The target was a DUF4783 domain-containing protein from unclassified Labrenzia.

Target sequence: MKKVLLLGFLICMTWSSPTLACTVNGKDWAGAVNGVLEAFKNGKYQDVKEIIKENIRVENGQEFQKLVSDLEEYEPDGFDKCRIFMREERPPIVEKLIFQFMGTDGNGIFVYLLVVDGGREFKSGIQILRVSTDIEDILKIWSNS

Starting minibinder sequence: GITIKTEYDYDDDFDMEYIRIEITDPDSGTVYIFVLYFDKNGDIYLFFLRRDIDDDEAKLVFLLIIDADGKPKLIVN

This is the structural model for those sequences.
Amino acid sequence: MKKVLLLGFLICMTWSSPTLACTVNGKDWAGAVNGVLEAFKNGKYQDVKEIIKENIRVENGQEFQKLVSDLEEYEPDGFDKCRIFMREERPPIVEKLIFQFMGTDGNGIFVYLLVVDGGREFKSGIQILRVSTDIEDILKIWSNS
Amino acid sequence: GITIKTEYDYDDDFDMEYIRIEITDPDSGTVYIFVLYFDKNGDIYLFFLRRDIDDDEAKLVFLLIIDADGKPKLIVN
């Protein structure tokens, strides 16, 4: 994965320069996604809880706190680079996004967010959040969602 | 007793026809809501929602997507 990933990363960075800001627009859920991205960028991982609690049950807080502890150990100051790695739209209801984050020390991570537009029935937001250093873990969940 | 309200209509925002079934159970104080959206490509989106009777904000329990070729995908939080 070393040389092939590095080459793919460099090619994607030059082609995806406009998306290096890692922002999404135009949807009710965009604020939630952008809030999660800012949390990862700044190492404010506990902030993610307040963003997702309207849509994801965080009553199993031990799993979320383990994720936070792992992220704080891995990149305590956050990830300074971000790009959209994959995006699939099922308009107007569902979008699937994988973001790739990279720290200044070269530590990388993938964040999968699945978002649902609730229309008039419920608050639009993030319905799946999955984090892994291994893209294959993320792609397995992506394929099943 | 349990009451059931059914609606078949068109959602201008999603640009889809839908069937909405609302089941109110006063004994548990819970309202269960099923909304089936039918898109133009033949995909079906089934929302299953739940709320308390006294709460006007429902929450998604799951979303089931059935592709036009019949393949299901289940999204739970």

All structures and binding outcomes described here were computed predictions, not measurements.

## Candidate 1: M16→S + Y18→F + F47→Y

Binder M16 lay against target P92 and I93, Y18 grazed target R120, and F47 rested on target I93 and F122. Once M16→S + Y18→F + F47→Y was made, the binder was predicted to grip more loosely than its parent, the starting design. Y47 reached more of the target and hydrogen-bonded to its D117 backbone, but S16 made no lasting contact. Lost hydrophobic contact may have outweighed the gain, though no mutation was isolated.

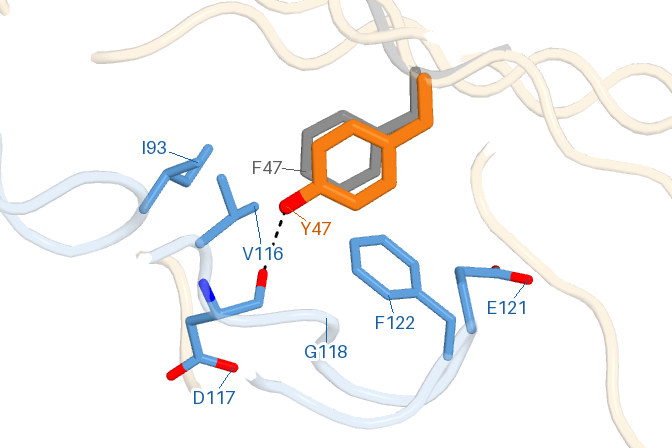
F47→Y near target I93, D117 and F122, with the old side chain gray, the new one orange and target residues blue. Here and below, any dashes link polar atoms that lie close in one sampled model; the text counts only contacts that most of the models share.

## Candidate 2: R20→Q

Binder R20 leaned on target E121 and formed a salt bridge with it. The binder was modified through R20→Q, and its predicted affinity fell sharply. Q20 only brushed the glutamate, suggesting that a neutral amide could not replace the charge pairing.

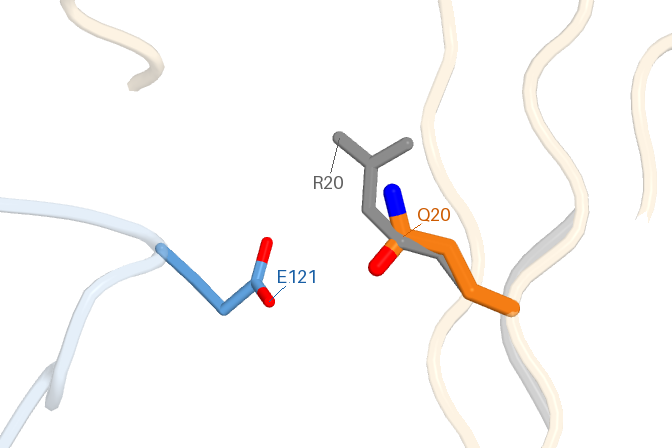
R20→Q beside target E121.

## Candidate 3: D43→Q

Binder D43 formed a salt bridge with target R90. Once D43→Q was introduced, the design became a weaker binder in the model. Q43 hardly met that arginine, binder D67 also lost its bridge to it, and the positive binder K73 now lay near it. The target's charge was probably left poorly compensated.

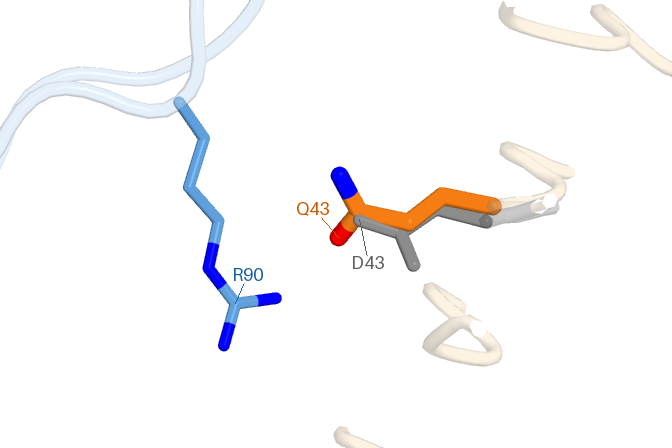
D43→Q beside target R90.

## Candidate 4: L49→I

Binder L49 sat against target E121 and F122. Carrying L49→I, the design was predicted to bind better and became the parent. I49 kept the same partners, while binder K59 gained a hydrogen bond to the backbone of target K53. Beta-branched side chains favor strands, so isoleucine may have steadied the fourth strand while preserving its hydrophobic contact.

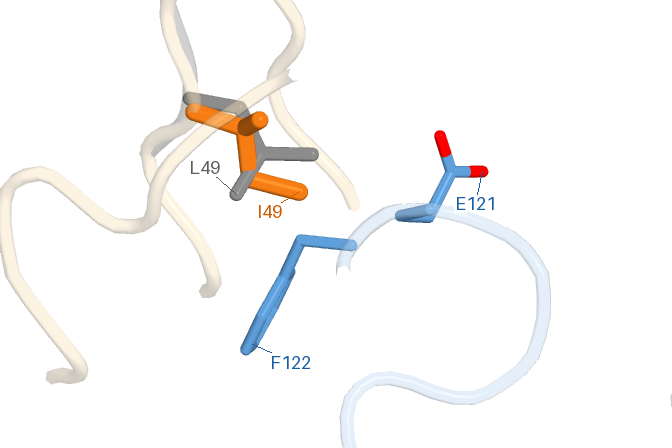
L49→I with target E121 and F122.

## Candidate 5: L60→E

Binder L60 nestled against target F122 and Q127. As a result of L60→E, much predicted affinity was lost. E60 found no stable partner, and the hydrogen bond from binder K59 disappeared. Burying a carboxylate beside an aromatic ring is costly, which probably made glutamate a poor substitute.

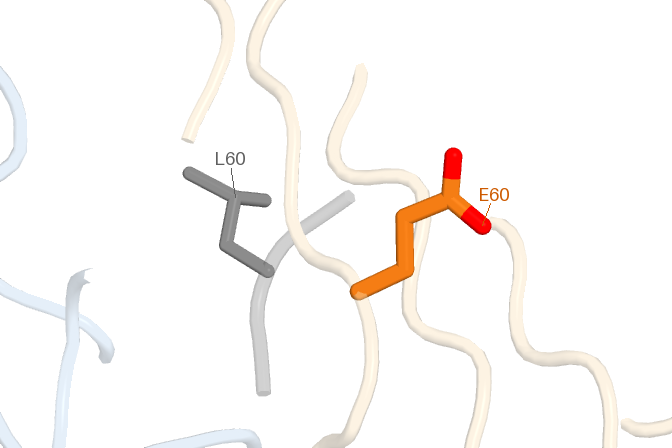
L60→E, with the old binder overlaid on the new pose and no target residue near enough to draw.

## Candidate 6: I33→Q + K73→E + I75→Q

Binder I33 skimmed target E121, and I75 contacted target L114 and I128. Binder K73 hydrogen-bonded to the target's S145 backbone and sat near its like-charged K96. Carrying I33→Q + K73→E + I75→Q, the binder formed a far weaker modelled interaction than the parent.

E73 gained salt bridges to target R90 and K96, but binder D43 lost its own bridge to R90. Q75 kept the old neighbors and added target S145, while Q33 stayed peripheral. Competition for the arginine or an amide on a hydrophobic surface could have contributed.

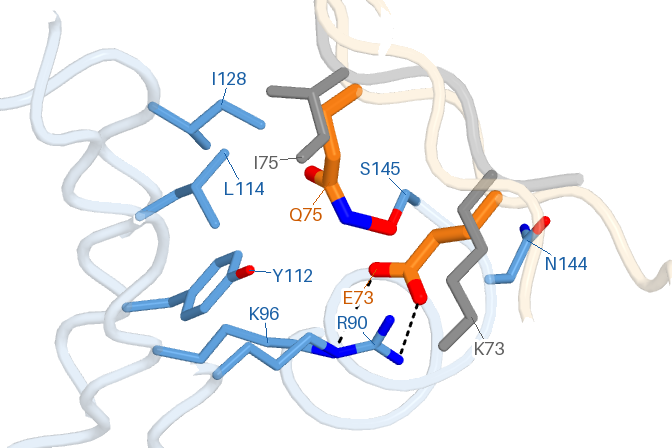
K73→E + I75→Q among target R90, K96, L114, I128 and S145.

## Candidate 7: I33→V + I49→K + A58→V

Binder I49 rested on target E121 and F122; binder A58 grazed both, and I33 only the glutamate. Once I33→V + I49→K + A58→V was made, the binder was expected to grip much more loosely than the parent. Both valines remained marginal, while K49 gained a salt bridge and a backbone hydrogen bond with target E121. These may not have repaid the cost of partly burying a charge, although the combination left the cause open.

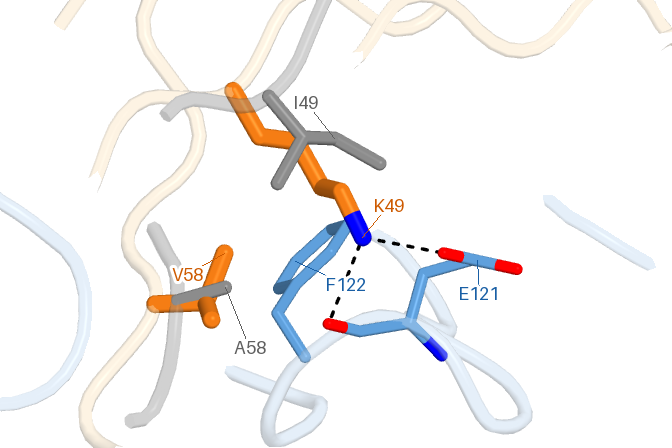
I49→K + A58→V near target E121 and F122.

## Candidate 8: M16→F

Binder M16 touched target P92 and I93. With the binder modified through M16→F, its computed affinity fell steeply. F16 held no consistent contact, and nearby binder F14 lost target I93, D117 and G119. The rigid ring apparently fitted less well than flexible methionine and disturbed the adjacent loop.

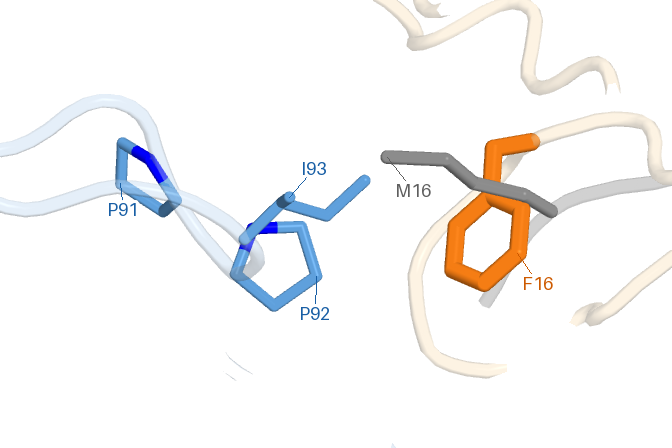
M16→F near target P91, P92 and I93.

## Candidate 9: I49→K

Binder I49, in contact with target E121 and F122, was now changed alone. Once I49→K was introduced, the design became a far weaker predicted binder. It could not be placed reliably on the target, so contacts offered no explanation. Lysine alone was enough for a large loss, consistent with a preference for a nonpolar side chain here.

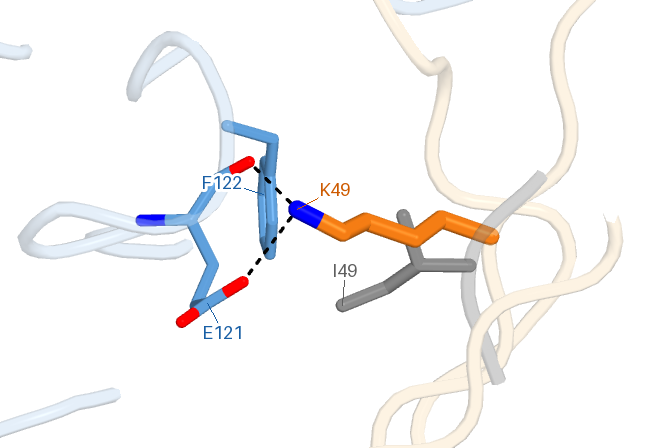
I49→K with target E121 and F122.

## Candidate 10: D13→H + Y45→W + A58→P

Binder D13 had no regular target partner, Y45 lay on target I93, and A58 skimmed target E121 and F122. Carrying D13→H + Y45→W + A58→P, the design bound better in the prediction and became the parent, retaining L49→I.

H13 met target D117 and hydrogen-bonded to it, W45 spread across target R90, I93 and V94, and P58 stayed at the margin. Binder E7 and Y18 also engaged target R120. The broader indole and the removal of an acid near the target's aspartate were both plausible benefits, but no single mutation could be credited.

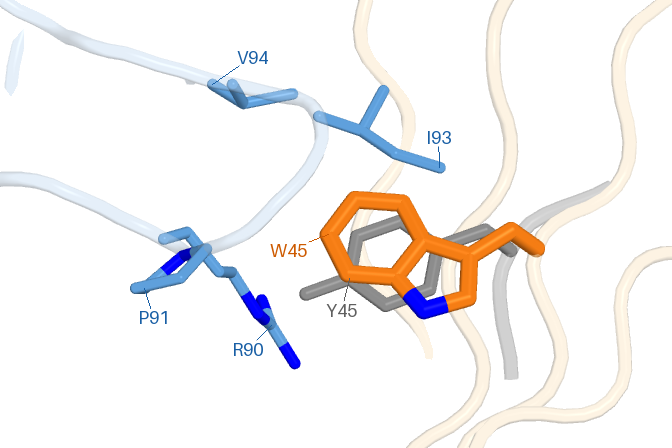
Y45→W among target R90, P91, I93 and V94.

## Candidate 11: I49→P + E57→R + L60→E

Binder I49 contacted target E121 and F122, E57 sat near the like-charged target E54, and L60 touched target V116, F122 and Q127. As a result of I49→P + E57→R + L60→E, a great deal of modelled affinity was lost. P49 and R57 made no lasting contacts, and E60 merely brushed target N55 and R57. L60→E had already been costly alone, and proline, lacking a backbone NH, may also have disrupted its strand.

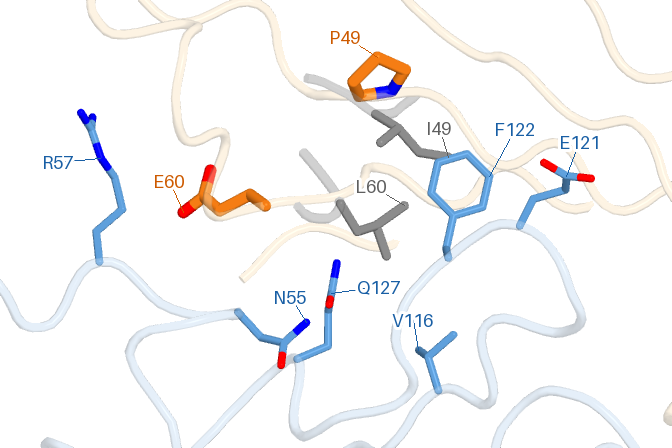
I49→P + L60→E with target N55, R57, V116, E121, F122 and Q127.

## Candidate 12: R20→N

Binder R20 still formed its salt bridge with target E121. Carrying R20→N, the binder formed a weaker predicted interaction than the parent. N20 hydrogen-bonded to the glutamate, but the bridge was gone. As with glutamine, a shorter neutral side chain seemed an incomplete replacement for arginine.

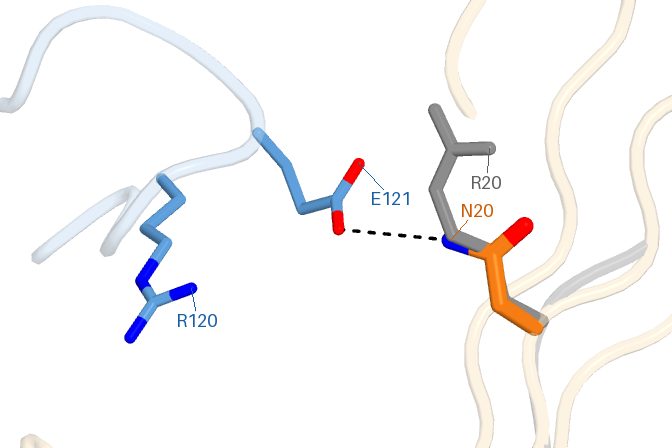
R20→N near target R120 and E121.

## Candidate 13: V61→I

Binder V61 had no persistent contact with the target. Once V61→I was made, the binder was predicted to grip about as tightly as the parent, which was kept. I61 likewise stayed clear, so the extra carbon probably mattered little, despite some contact shifts elsewhere.

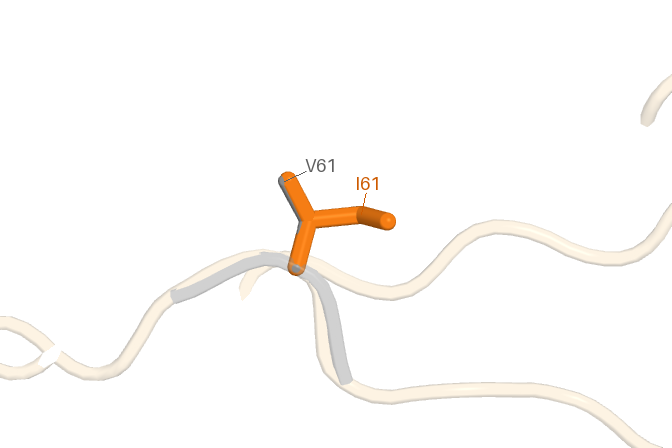
V61→I, with no target residue close enough to show.

## Candidate 14: F14→L + E57→N + I75→H

Binder F14 covered target P92, I93, D117 and G119, E57 lay near target E54, and I75 met target V94, L114 and S145. The binder was altered through F14→L + E57→N + I75→H, and its expected affinity dropped sharply. L14 retained only target I93, N57 grazed target E54, and H75 traded its packing for a hydrogen bond to the target's N144 backbone. Shrinking both hydrophobic contacts probably outweighed any relief of charge repulsion.

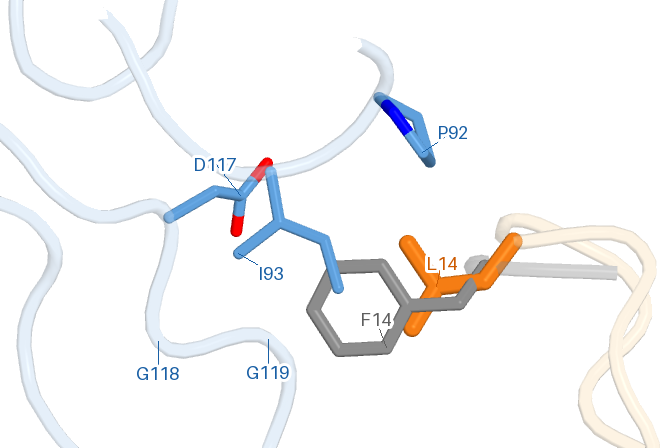
F14→L with target P92, I93, D117, G118 and G119.

## Candidate 15: T6→V

Binder T6, on the first strand, had no stable target partner. Once T6→V was introduced, the modelled binder became neither tighter nor weaker, and the parent stayed. V6 also made no lasting contact, and its similar branched shape presumably suited the strand equally well.

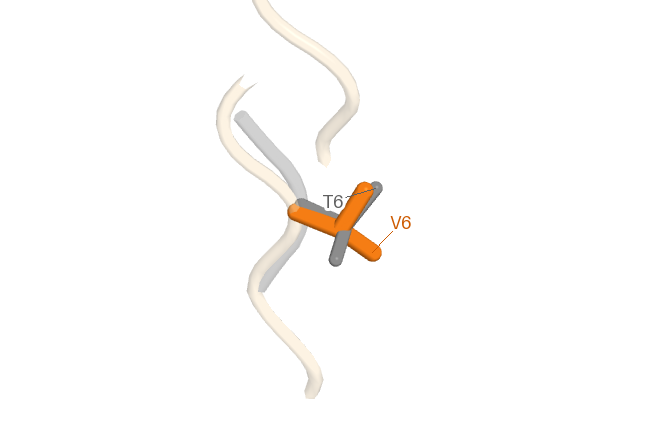
T6→V, with no target residue within drawing range.

## Candidate 16: E7→D + D43→N + I49→H

Binder E7 and D43 formed salt bridges with target R120 and R90, respectively, while I49 lay on target E121 and F122. Carrying E7→D + D43→N + I49→H, the design was computed to bind far worse than the parent. Both bridges vanished, and H49 kept only target F122. A shorter acid, a neutralized charge and a more polar ring could each have played a part.

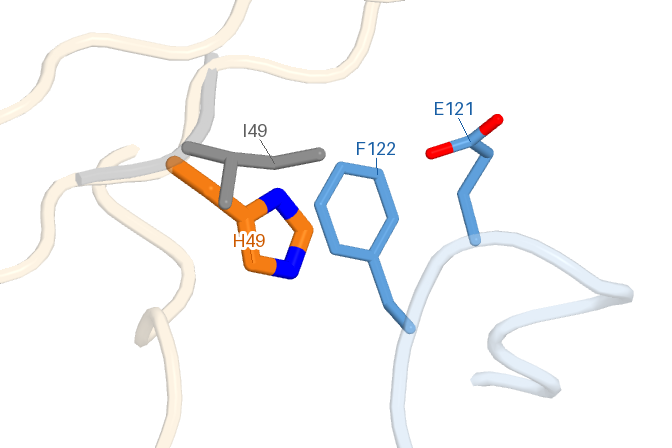
I49→H beside target E121 and F122.

## Candidate 17: L63→S

Binder L63 pressed against target V116. As a result of L63→S, predicted affinity suffered a large loss. S63 no longer held the target, and binder I75 lost touch with target V94. Serine was probably too small and polar to cover this hydrophobic surface.

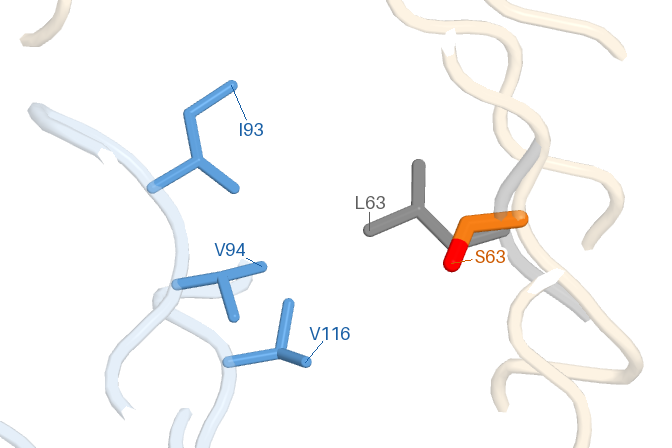
L63→S near target I93, V94 and V116.

## Candidate 18: Y18→F

Binder Y18 lay against target R120 and hydrogen-bonded to it. Carrying Y18→F, the binder formed an interaction predicted to match the parent's, and the mutation was not kept. F18 preserved the contact without the hydrogen bond, suggesting that the hydroxyl added little.

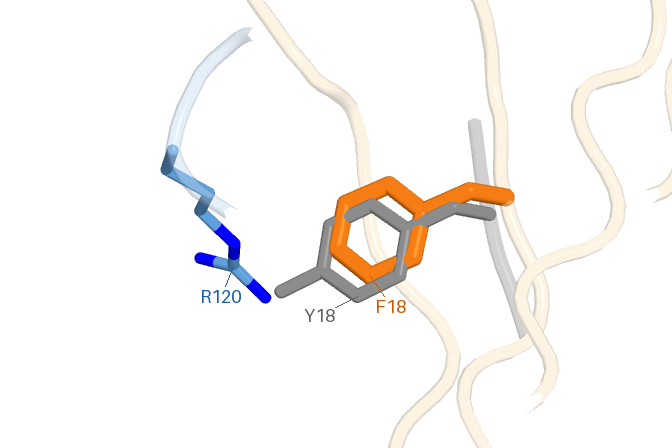
Y18→F beside target R120.

## Candidate 19: I65→K

Binder I65 rested against target R90. As a result of I65→K, computed affinity was neither gained nor lost, leaving the parent unchanged. K65 made no consistent contact. The original packing was apparently dispensable, and the flexible lysine may have turned toward solvent.

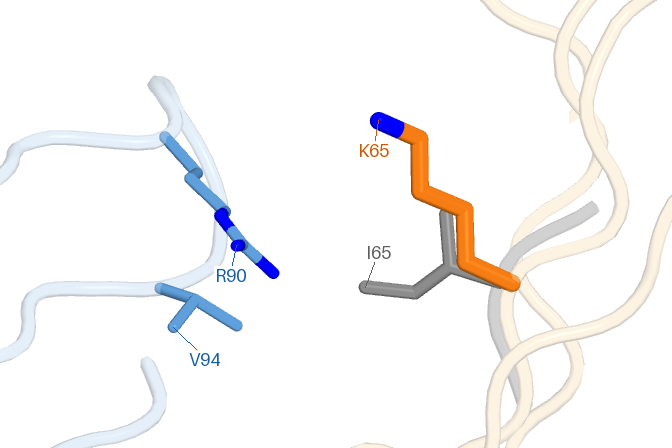
I65→K near target R90 and V94.

## What the predictions favored

The best design was candidate 10, carrying D13→H + Y45→W + L49→I + A58→P relative to the start. It was predicted to bind far better than the starting design, with a confidently modelled interface.

Final sequence: GITIKTEYDYDDHFDMEYIRIEITDPDSGTVYIFVLYFDKNGDIWLFFIRRDIDDDEPKLVFLLIIDADGKPKLIVN

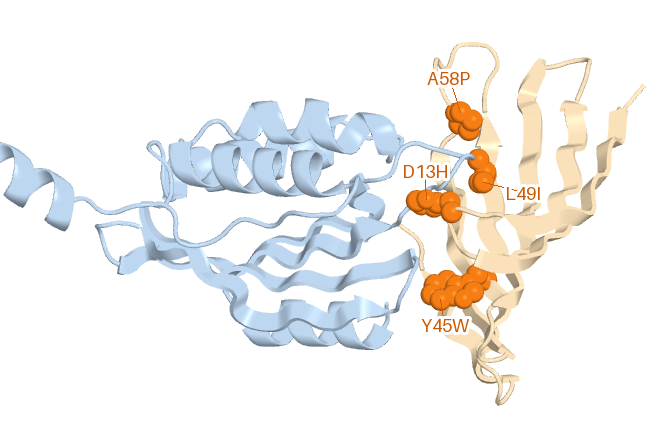
The final complex, with the target pale blue, the binder pale orange and side chains that differ from the start as orange spheres.

The predictions favored a hydrophobic binder face over target P92, I93, V94, L114, V116 and F122. Single mutations gave the clearest evidence: binder position 49 preferred isoleucine to leucine, positions 60 and 63 preferred leucine to the charged or small polar replacement tried, and position 16 preferred methionine to phenylalanine. The binder's aromatic F14, W45 and F47 and aliphatic I75 completed this face, with H13 hydrogen-bonding to target D117, though these positions were changed only in combinations.

Around that face, the predictions favored complementary charges, especially binder R20 against target E121 and binder D43 against target R90. Binder positions 6, 18, 61 and 65 tolerated the substitutions tried. The changes to avoid were neutralizing those salt bridges, putting a charge at binder position 49 or 60, shrinking L63 to serine, and placing a bulky ring at position 16. Candidates that gained polar contacts by giving up hydrophobic side chains on this face were consistently predicted to bind more weakly.